User: The target is a bacterial RNA 2',3'-cyclic phosphodiesterase.

Target sequence: MKTKRTFLAISIPCGTEFPVLVEKLKKNLQHEHYINYVKTNQIHLTLKFLGETPEDDIPAIVEACRKVAKNHKPFTMDFDRTGLFGSNHVPRVLWLGMNDRPKALFDLEADLLDAFDDLGYLRDRQNFVPHLTVCRIKQLIDKQFFMQIYNSIEQKPYLHADVKELIYFQSFLQPTGPFYKVLNKIPLG

Starting binder: METMLEILEKFLDFYEKVAGSFNDGFMPESEFRDVLEYFADDKGLDFSEEFKDELYDLYIDEYGQPQ

Predicted starting complex, target first:
Amino acid sequence: MKTKRTFLAISIPCGTEFPVLVEKLKKNLQHEHYINYVKTNQIHLTLKFLGETPEDDIPAIVEACRKVAKNHKPFTMDFDRTGLFGSNHVPRVLWLGMNDRPKALFDLEADLLDAFDDLGYLRDRQNFVPHLTVCRIKQLIDKQFFMQIYNSIEQKPYLHADVKELIYFQSFLQPTGPFYKVLNKIPLG
Amino acid sequence: METMLEILEKFLDFYEKVAGSFNDGFMPESEFRDVLEYFADDKGLDFSEEFKDELYDLYIDEYGQPQ
């Protein structure tokens, strides 16, 4: 009956380059009023959202994650590519992704999803496409200038992760902003 | 009467405020539906399952994910 809102993720150190990119965009686009920029604290890549999770299920979830993780070696991720998504006329998302998407990441995620399916936490229908949002664009006053700024973004590593563990988080929805509590750290093998 | 897009934008603002940043990139359907329940409660609304499906489809169309 008692539940915790949980998810499994890879934590990503914010470094220095990504916050600088975000602040530079804010400065160069300060005339725009309908762009929501990401907060650069507590960056993570979610592997599985579990939602309201019965407390009695948590030991089995953690054990299943441990069994998968020990069969997967540490790997690295470099988020070094920006892109846009949206309609032909209005970009809606500026995202950060990887030119080299590690096969190890996809193998790990696939095995985790199989394990969660077996526990009754069925996978979402969407494909896993690892990327991070830089900003959500609700409206643009000056699309042409936005595109000039976007096209000027240097393509280089903005975020780097040495993936050695998975983090099992509890999530708390709060009016003052999200709070995450580490329930378990699960080393890769 | 609000359009579906206007409701989506208010929901995403709610999500950013209470649940997390967009640094996860993309909100999977399970998380979208989870947080949408809290949003509906906050606004005193009761969304049909059909409306939730349509709102998620709109989210994908507008904010998608990279290839």

Expert: Every structure and effect here comes from comparing computed models, not from measurement.

User: Can N23Q+D24N+P66E be regarded as beneficial for engaging the target?

Expert: No, it is predicted to be inconsequential, so the starting design stays. In the binder's central loop, Gln23 keeps the target's Val38 but loses Gln42 and Ile43, while Asn24 bonds to His44's backbone and releases Thr46. In the tail, Glu66 gains a salt bridge to the target's Arg81, perhaps offsetting those losses.

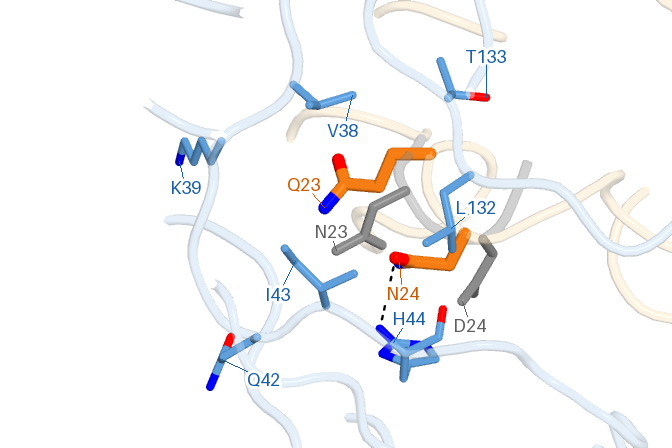
D24N and N23Q near the target's Val38 and His44, with old side chains gray, new ones orange and target residues blue. Dashes in these pictures mark polar contacts in a single prediction; the discussion ignores those that don't recur across predictions.

User: How does G20A+N23R+Y38F compare with the best design so far?

Expert: Its predicted affinity falls short. In the loop, Ala20 stays peripheral, and Arg23 trades the target's Val38, Gln42 and Ile43 for a hydrogen bond to Thr46. Phe38, in helix 2, lacks the hydroxyl that bonded to the target's Glu52. Either loss could matter.

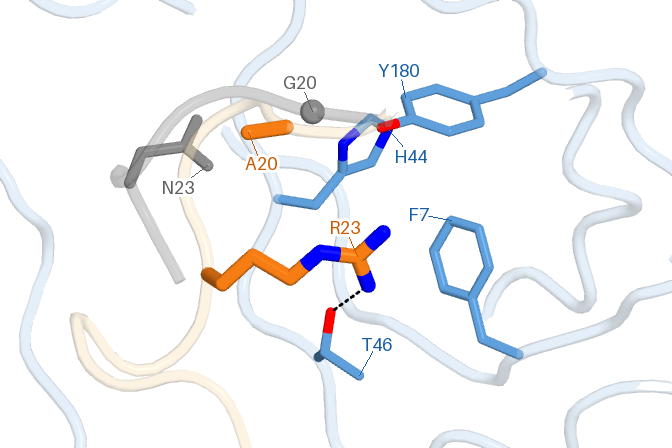
N23R and G20A near the target's His44, Thr46 and Tyr180, with the old binder overlaid on the new pose.

User: Does K17I+G25N+S30N improve binding, or is it a liability?

Expert: Neither; it is modelled as neutral and is not kept. Ile17, in helix 1, loses its hold on the target's Pro175 and Gly177. Asn25 shifts from the target's Thr133 to His131, and Asn30, in helix 2, from Asp124 to Phe49. These exchanges seem to balance.

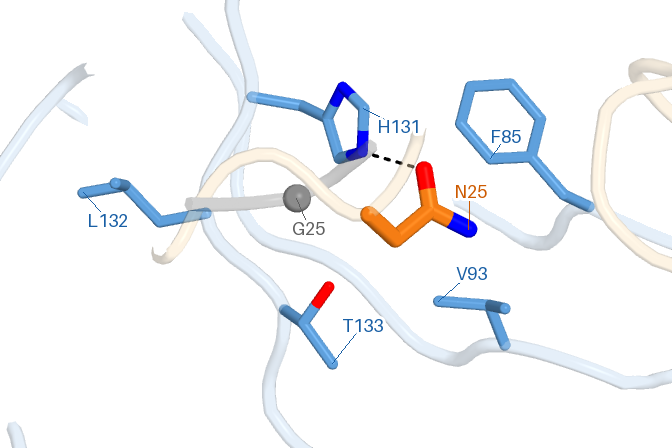
G25N beside the target's His131 and Thr133.

User: E9K+L12F+Y63K: good idea or bad idea?

Expert: Bad idea; predicted binding drops sharply. In helix 1, Glu9 paired with the target's Arg92 and Arg136, and Leu12 lay against Arg136; neither replacement makes steady contact. Lys63, in helix 3, loses the tyrosine's packing on both arginines. Two new positive charges probably suit this basic patch poorly.

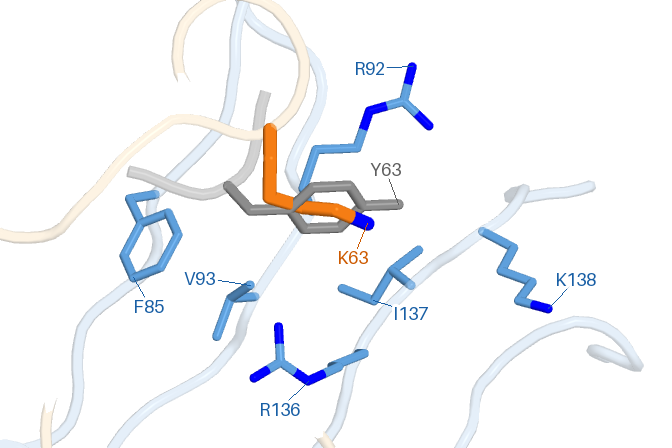
Y63K near the target's Arg92, Val93 and Arg136.

User: Is D13W+E16L+Q65Y a stronger binder?

Expert: No, it is predicted to be far weaker. In helix 1, Asp13 and Glu16 both hydrogen-bonded to the target's Asn36 and paired with Arg136, and Asp13 also with Lys138. Tryptophan and leucine only pack there, likely a poor substitute for charge pairing. In the tail, Tyr65 loses a bond to the target's Asn127.

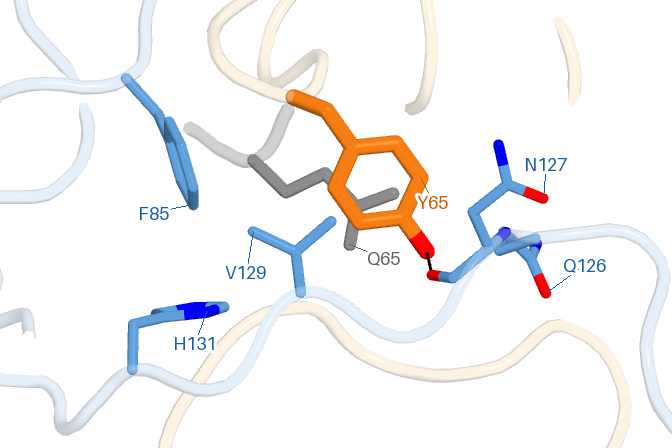
Q65Y near the target's Asn127 and Val129.

User: Can E9K+Y38F+E62D be considered beneficial?

Expert: No, it is computed to be strongly detrimental. Lys9 again finds no steady partner, and nearby Asp13 loses its salt bridge to the target's Arg136. Phe38 again gives up the target's Glu52. Asp62, in helix 3, keeps its pairing with the target's Arg92, so I suspect the charge reversal most, though it is not tested alone.

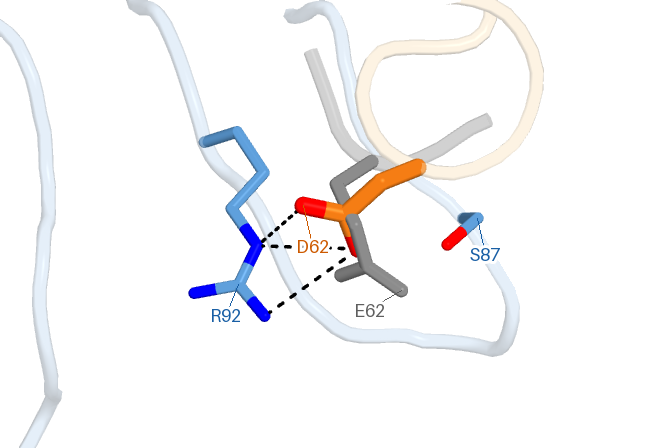
E62D beside the target's Ser87 and Arg92.

User: How does E9F+K17R+Y56H compare with the best design so far?

Expert: It falls short in predicted affinity. Phe9 lies against the target's Arg92 and Lys138 but cannot form salt bridges. Arg17 keeps the backbone bond to the target's Gly177 while losing Pro175, and His56, in helix 3, only grazes Gln126, which the tyrosine bonded. The result fits a preference for acid at position 9 without proving it.

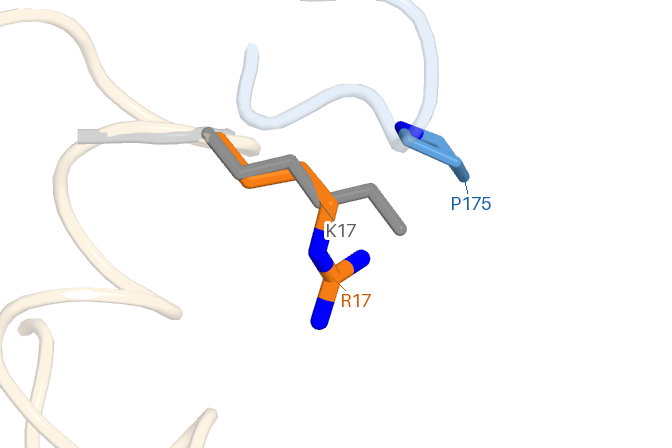
K17R beside the target's Pro175.

User: Does N23Q+D24N+F26I help binding or hurt it?

Expert: Neither, by prediction, so the starting design remains the best so far. Gln23 bonds to the target's Lys39 backbone instead of Gln42, and Ile26 moves from Gln126 to Phe85 and His131. Asn24 keeps hydrogen bonds to the target's His44 and Thr46, suggesting that this loop position can do without a charge.

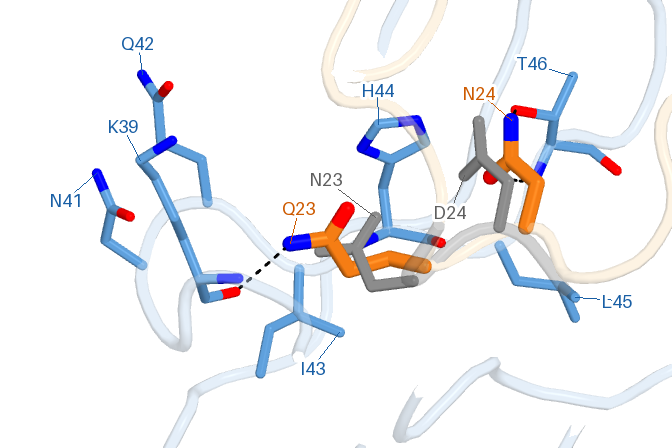
N23Q and D24N near the target's Lys39, His44 and Thr46.

User: A19V+G25A+F26I+Q65K: good idea or bad idea?

Expert: Good idea; predicted affinity rises, and this becomes the best design so far. Ala25 keeps glycine's backbone bond to the target's Thr133, adds one to His131, and nestles against Phe85, Trp95 and His131. Ile26 also meets Phe85. Lys65 exchanges the target's Asn127 and Val129 for a backbone bond to Gly86, while Val19, ending helix 1, loses its bond to Tyr180. Nonpolar packing on the aromatic patch plausibly helps, but no mutation is isolated.

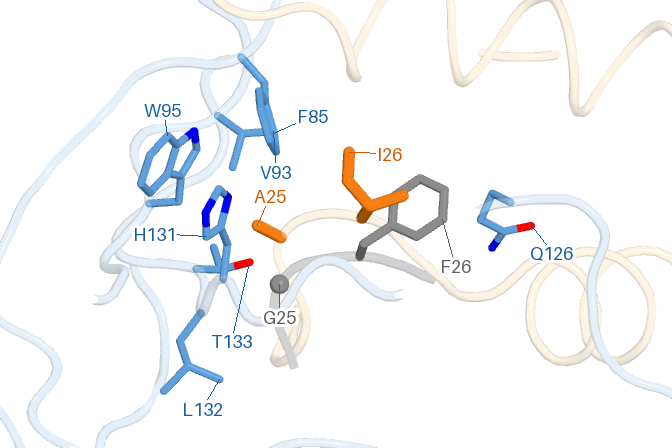
G25A and F26I near the target's Phe85, Trp95 and His131.

User: Is K17F+D24T+Y38Q+E62F stronger than that design?

Expert: No, it is modelled as weaker. Phe17 gains packing on the target's Pro175, but Thr24 loses the hydrogen bonds to Thr46 and Thr133. Gln38 drops the target's Glu52, and Phe62 forfeits the Ser87 bond and Arg92 salt bridge. The added packing apparently cannot replace these polar links.

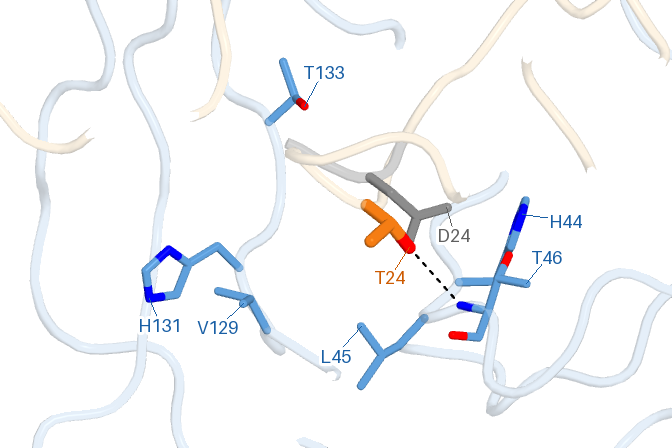
D24T near the target's His44, Thr46 and Thr133.

User: Can V18M+A25Y+K65I+Q67V be regarded as beneficial?

Expert: No, it is predicted to be detrimental. Met18, in helix 1, packs more widely but loses the backbone bond to the target's Gln174. Tyr25 loses the target's Trp95 and both backbone bonds, perhaps because it is too bulky. In the tail, Ile65 and Val67 give up hydrogen bonds along the target's Leu84 to Val90 stretch.

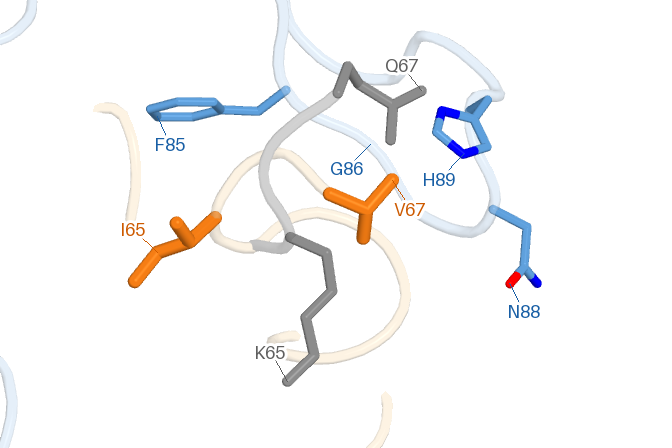
Q67V and K65I near the target's Phe85, Gly86 and His89, with the old binder overlaid on the new pose.

User: How does E16D+V18T+A25S+K65Q compare with the best design so far?

Expert: Its computed affinity falls short. Asp16 keeps the target's Asn36 and pairs with Arg136, and Gln65 retains Gly86. Thr18, however, loses the target's Leu173 and Gln174, and Ser25 keeps its aromatic contacts but loses Thr133. Hydroxyls may suit these two nonpolar sites less well.

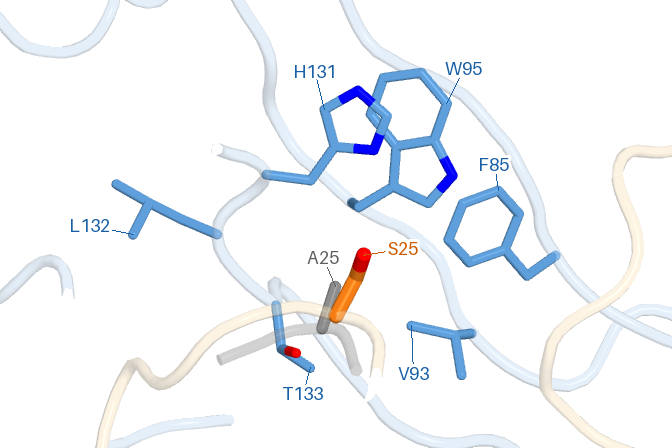
A25S beside the target's Phe85, Trp95 and His131.

User: Does S21V+N23Q+P28L improve binding, or is it a liability?

Expert: It improves predicted binding and becomes the best design so far. Loop residues Ser21 and Pro28 hardly reached the target; now Val21 rests on its Asn36, Tyr37 and Val38, and Leu28 on Thr46. Gln23 stays with the target's His44 and Thr133. Since N23Q also appears in two neutral variants, the new nonpolar contacts are the likelier cause.

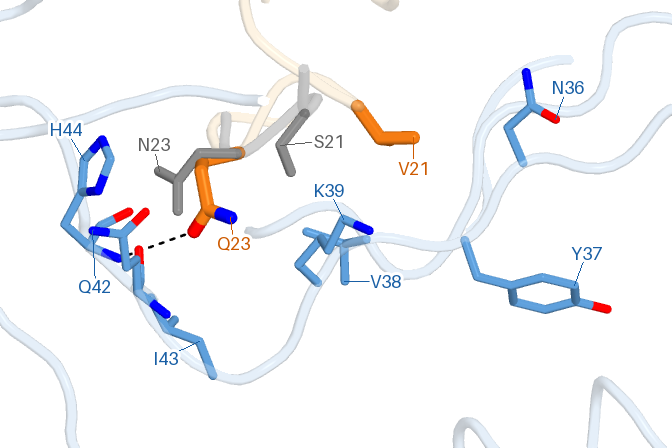
N23Q and S21V near the target's Asn36, Tyr37, Val38 and His44.

User: E9Y+D24F+I26K+S30A: good idea or bad idea?

Expert: Bad idea; predicted binding drops steeply. The model cannot place this variant reliably, so its contacts offer no explanation. The replaced residues supplied a salt bridge to the target's Arg136, packing on Phe85 and Val129, and hydrogen bonds to Thr46, Phe49 and Asp124. Removing so many anchors together may be too much.

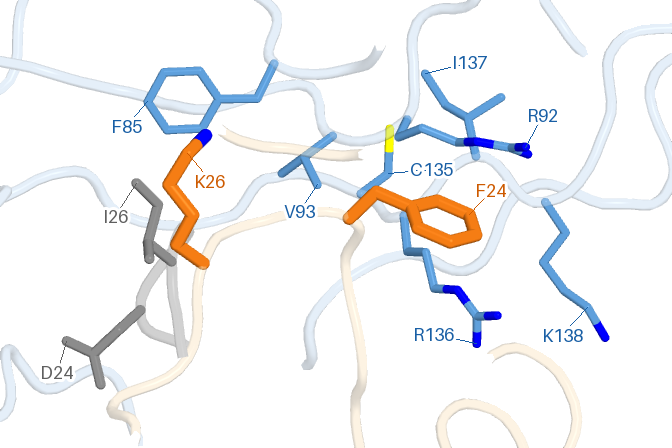
D24F and I26K, overlaid on the earlier design's pose, with the target's Phe85, Arg92 and Arg136 drawn.

User: Is L28V+K65M+P66Y a stronger binder?

Expert: No, it is predicted to be much weaker. The shorter Val28 leaves the target's Thr46 for Asp124, and Met65 loses the backbone bond to Gly86. Tyr66 spreads beyond the target's Phe85 to Leu84, His89, Val90 and Pro91, yet the variant still suffers. The contacts do not explain so large a drop.

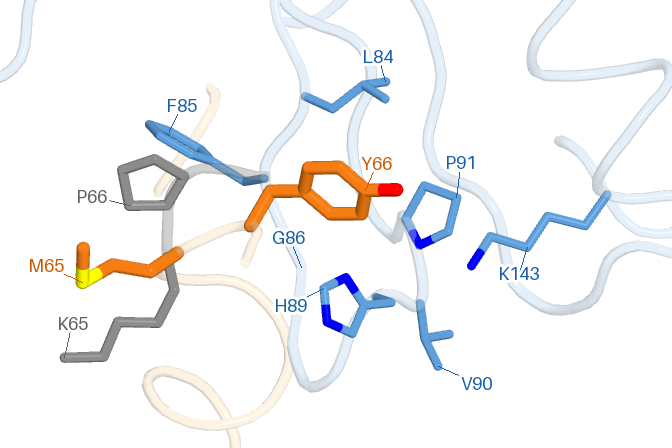
P66Y and K65M near the target's Leu84, Phe85, Gly86 and His89.

User: Which design is best overall, and what does this target want?

Expert: The best carries A19V+S21V+N23Q+G25A+F26I+P28L+Q65K. Its interface is confidently modelled, and its predicted binding is far better than the start's.

Final binder: METMLEILEKFLDFYEKVVGVFQDAIMLESEFRDVLEYFADDKGLDFSEEFKDELYDLYIDEYGKPQ

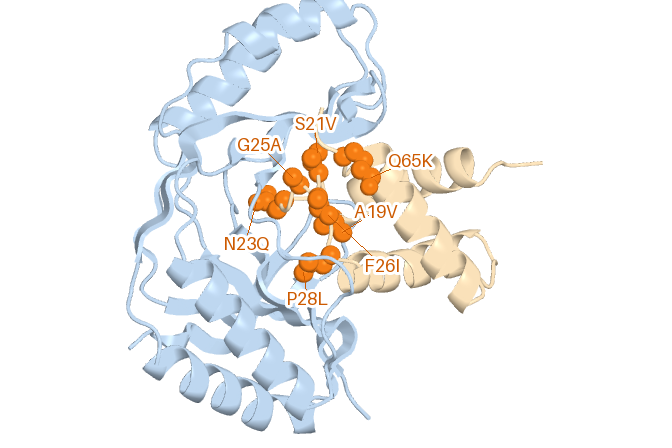
The final complex, with the target pale blue, the binder pale orange and side chains changed from the start as orange spheres.

Although mutations come only in groups, the predictions favor acidic binder residues at 9, 13, 16 and 62, facing the target's Arg136, Lys138 and Arg92, with Leu12 and Tyr63 packed alongside. In the central loop, they favor a small Ala25 and a nonpolar Ile26 on the target's aromatic patch around Phe85, Val21 against its Asn36 to Val38, and Leu28 on its Thr46. Position 24 suits aspartate or asparagine, which can hydrogen-bond to the target's His44 or Thr46.

They also favor keeping the binder's Val18 on the target's Leu173, Tyr38 bonded to its Glu52, and the tail's backbone bonds around its Gly86. They argue against adding lysine opposite the basic patch, placing a bulky ring at 25, and trading salt bridges or hydrogen bonds for hydrophobic bulk.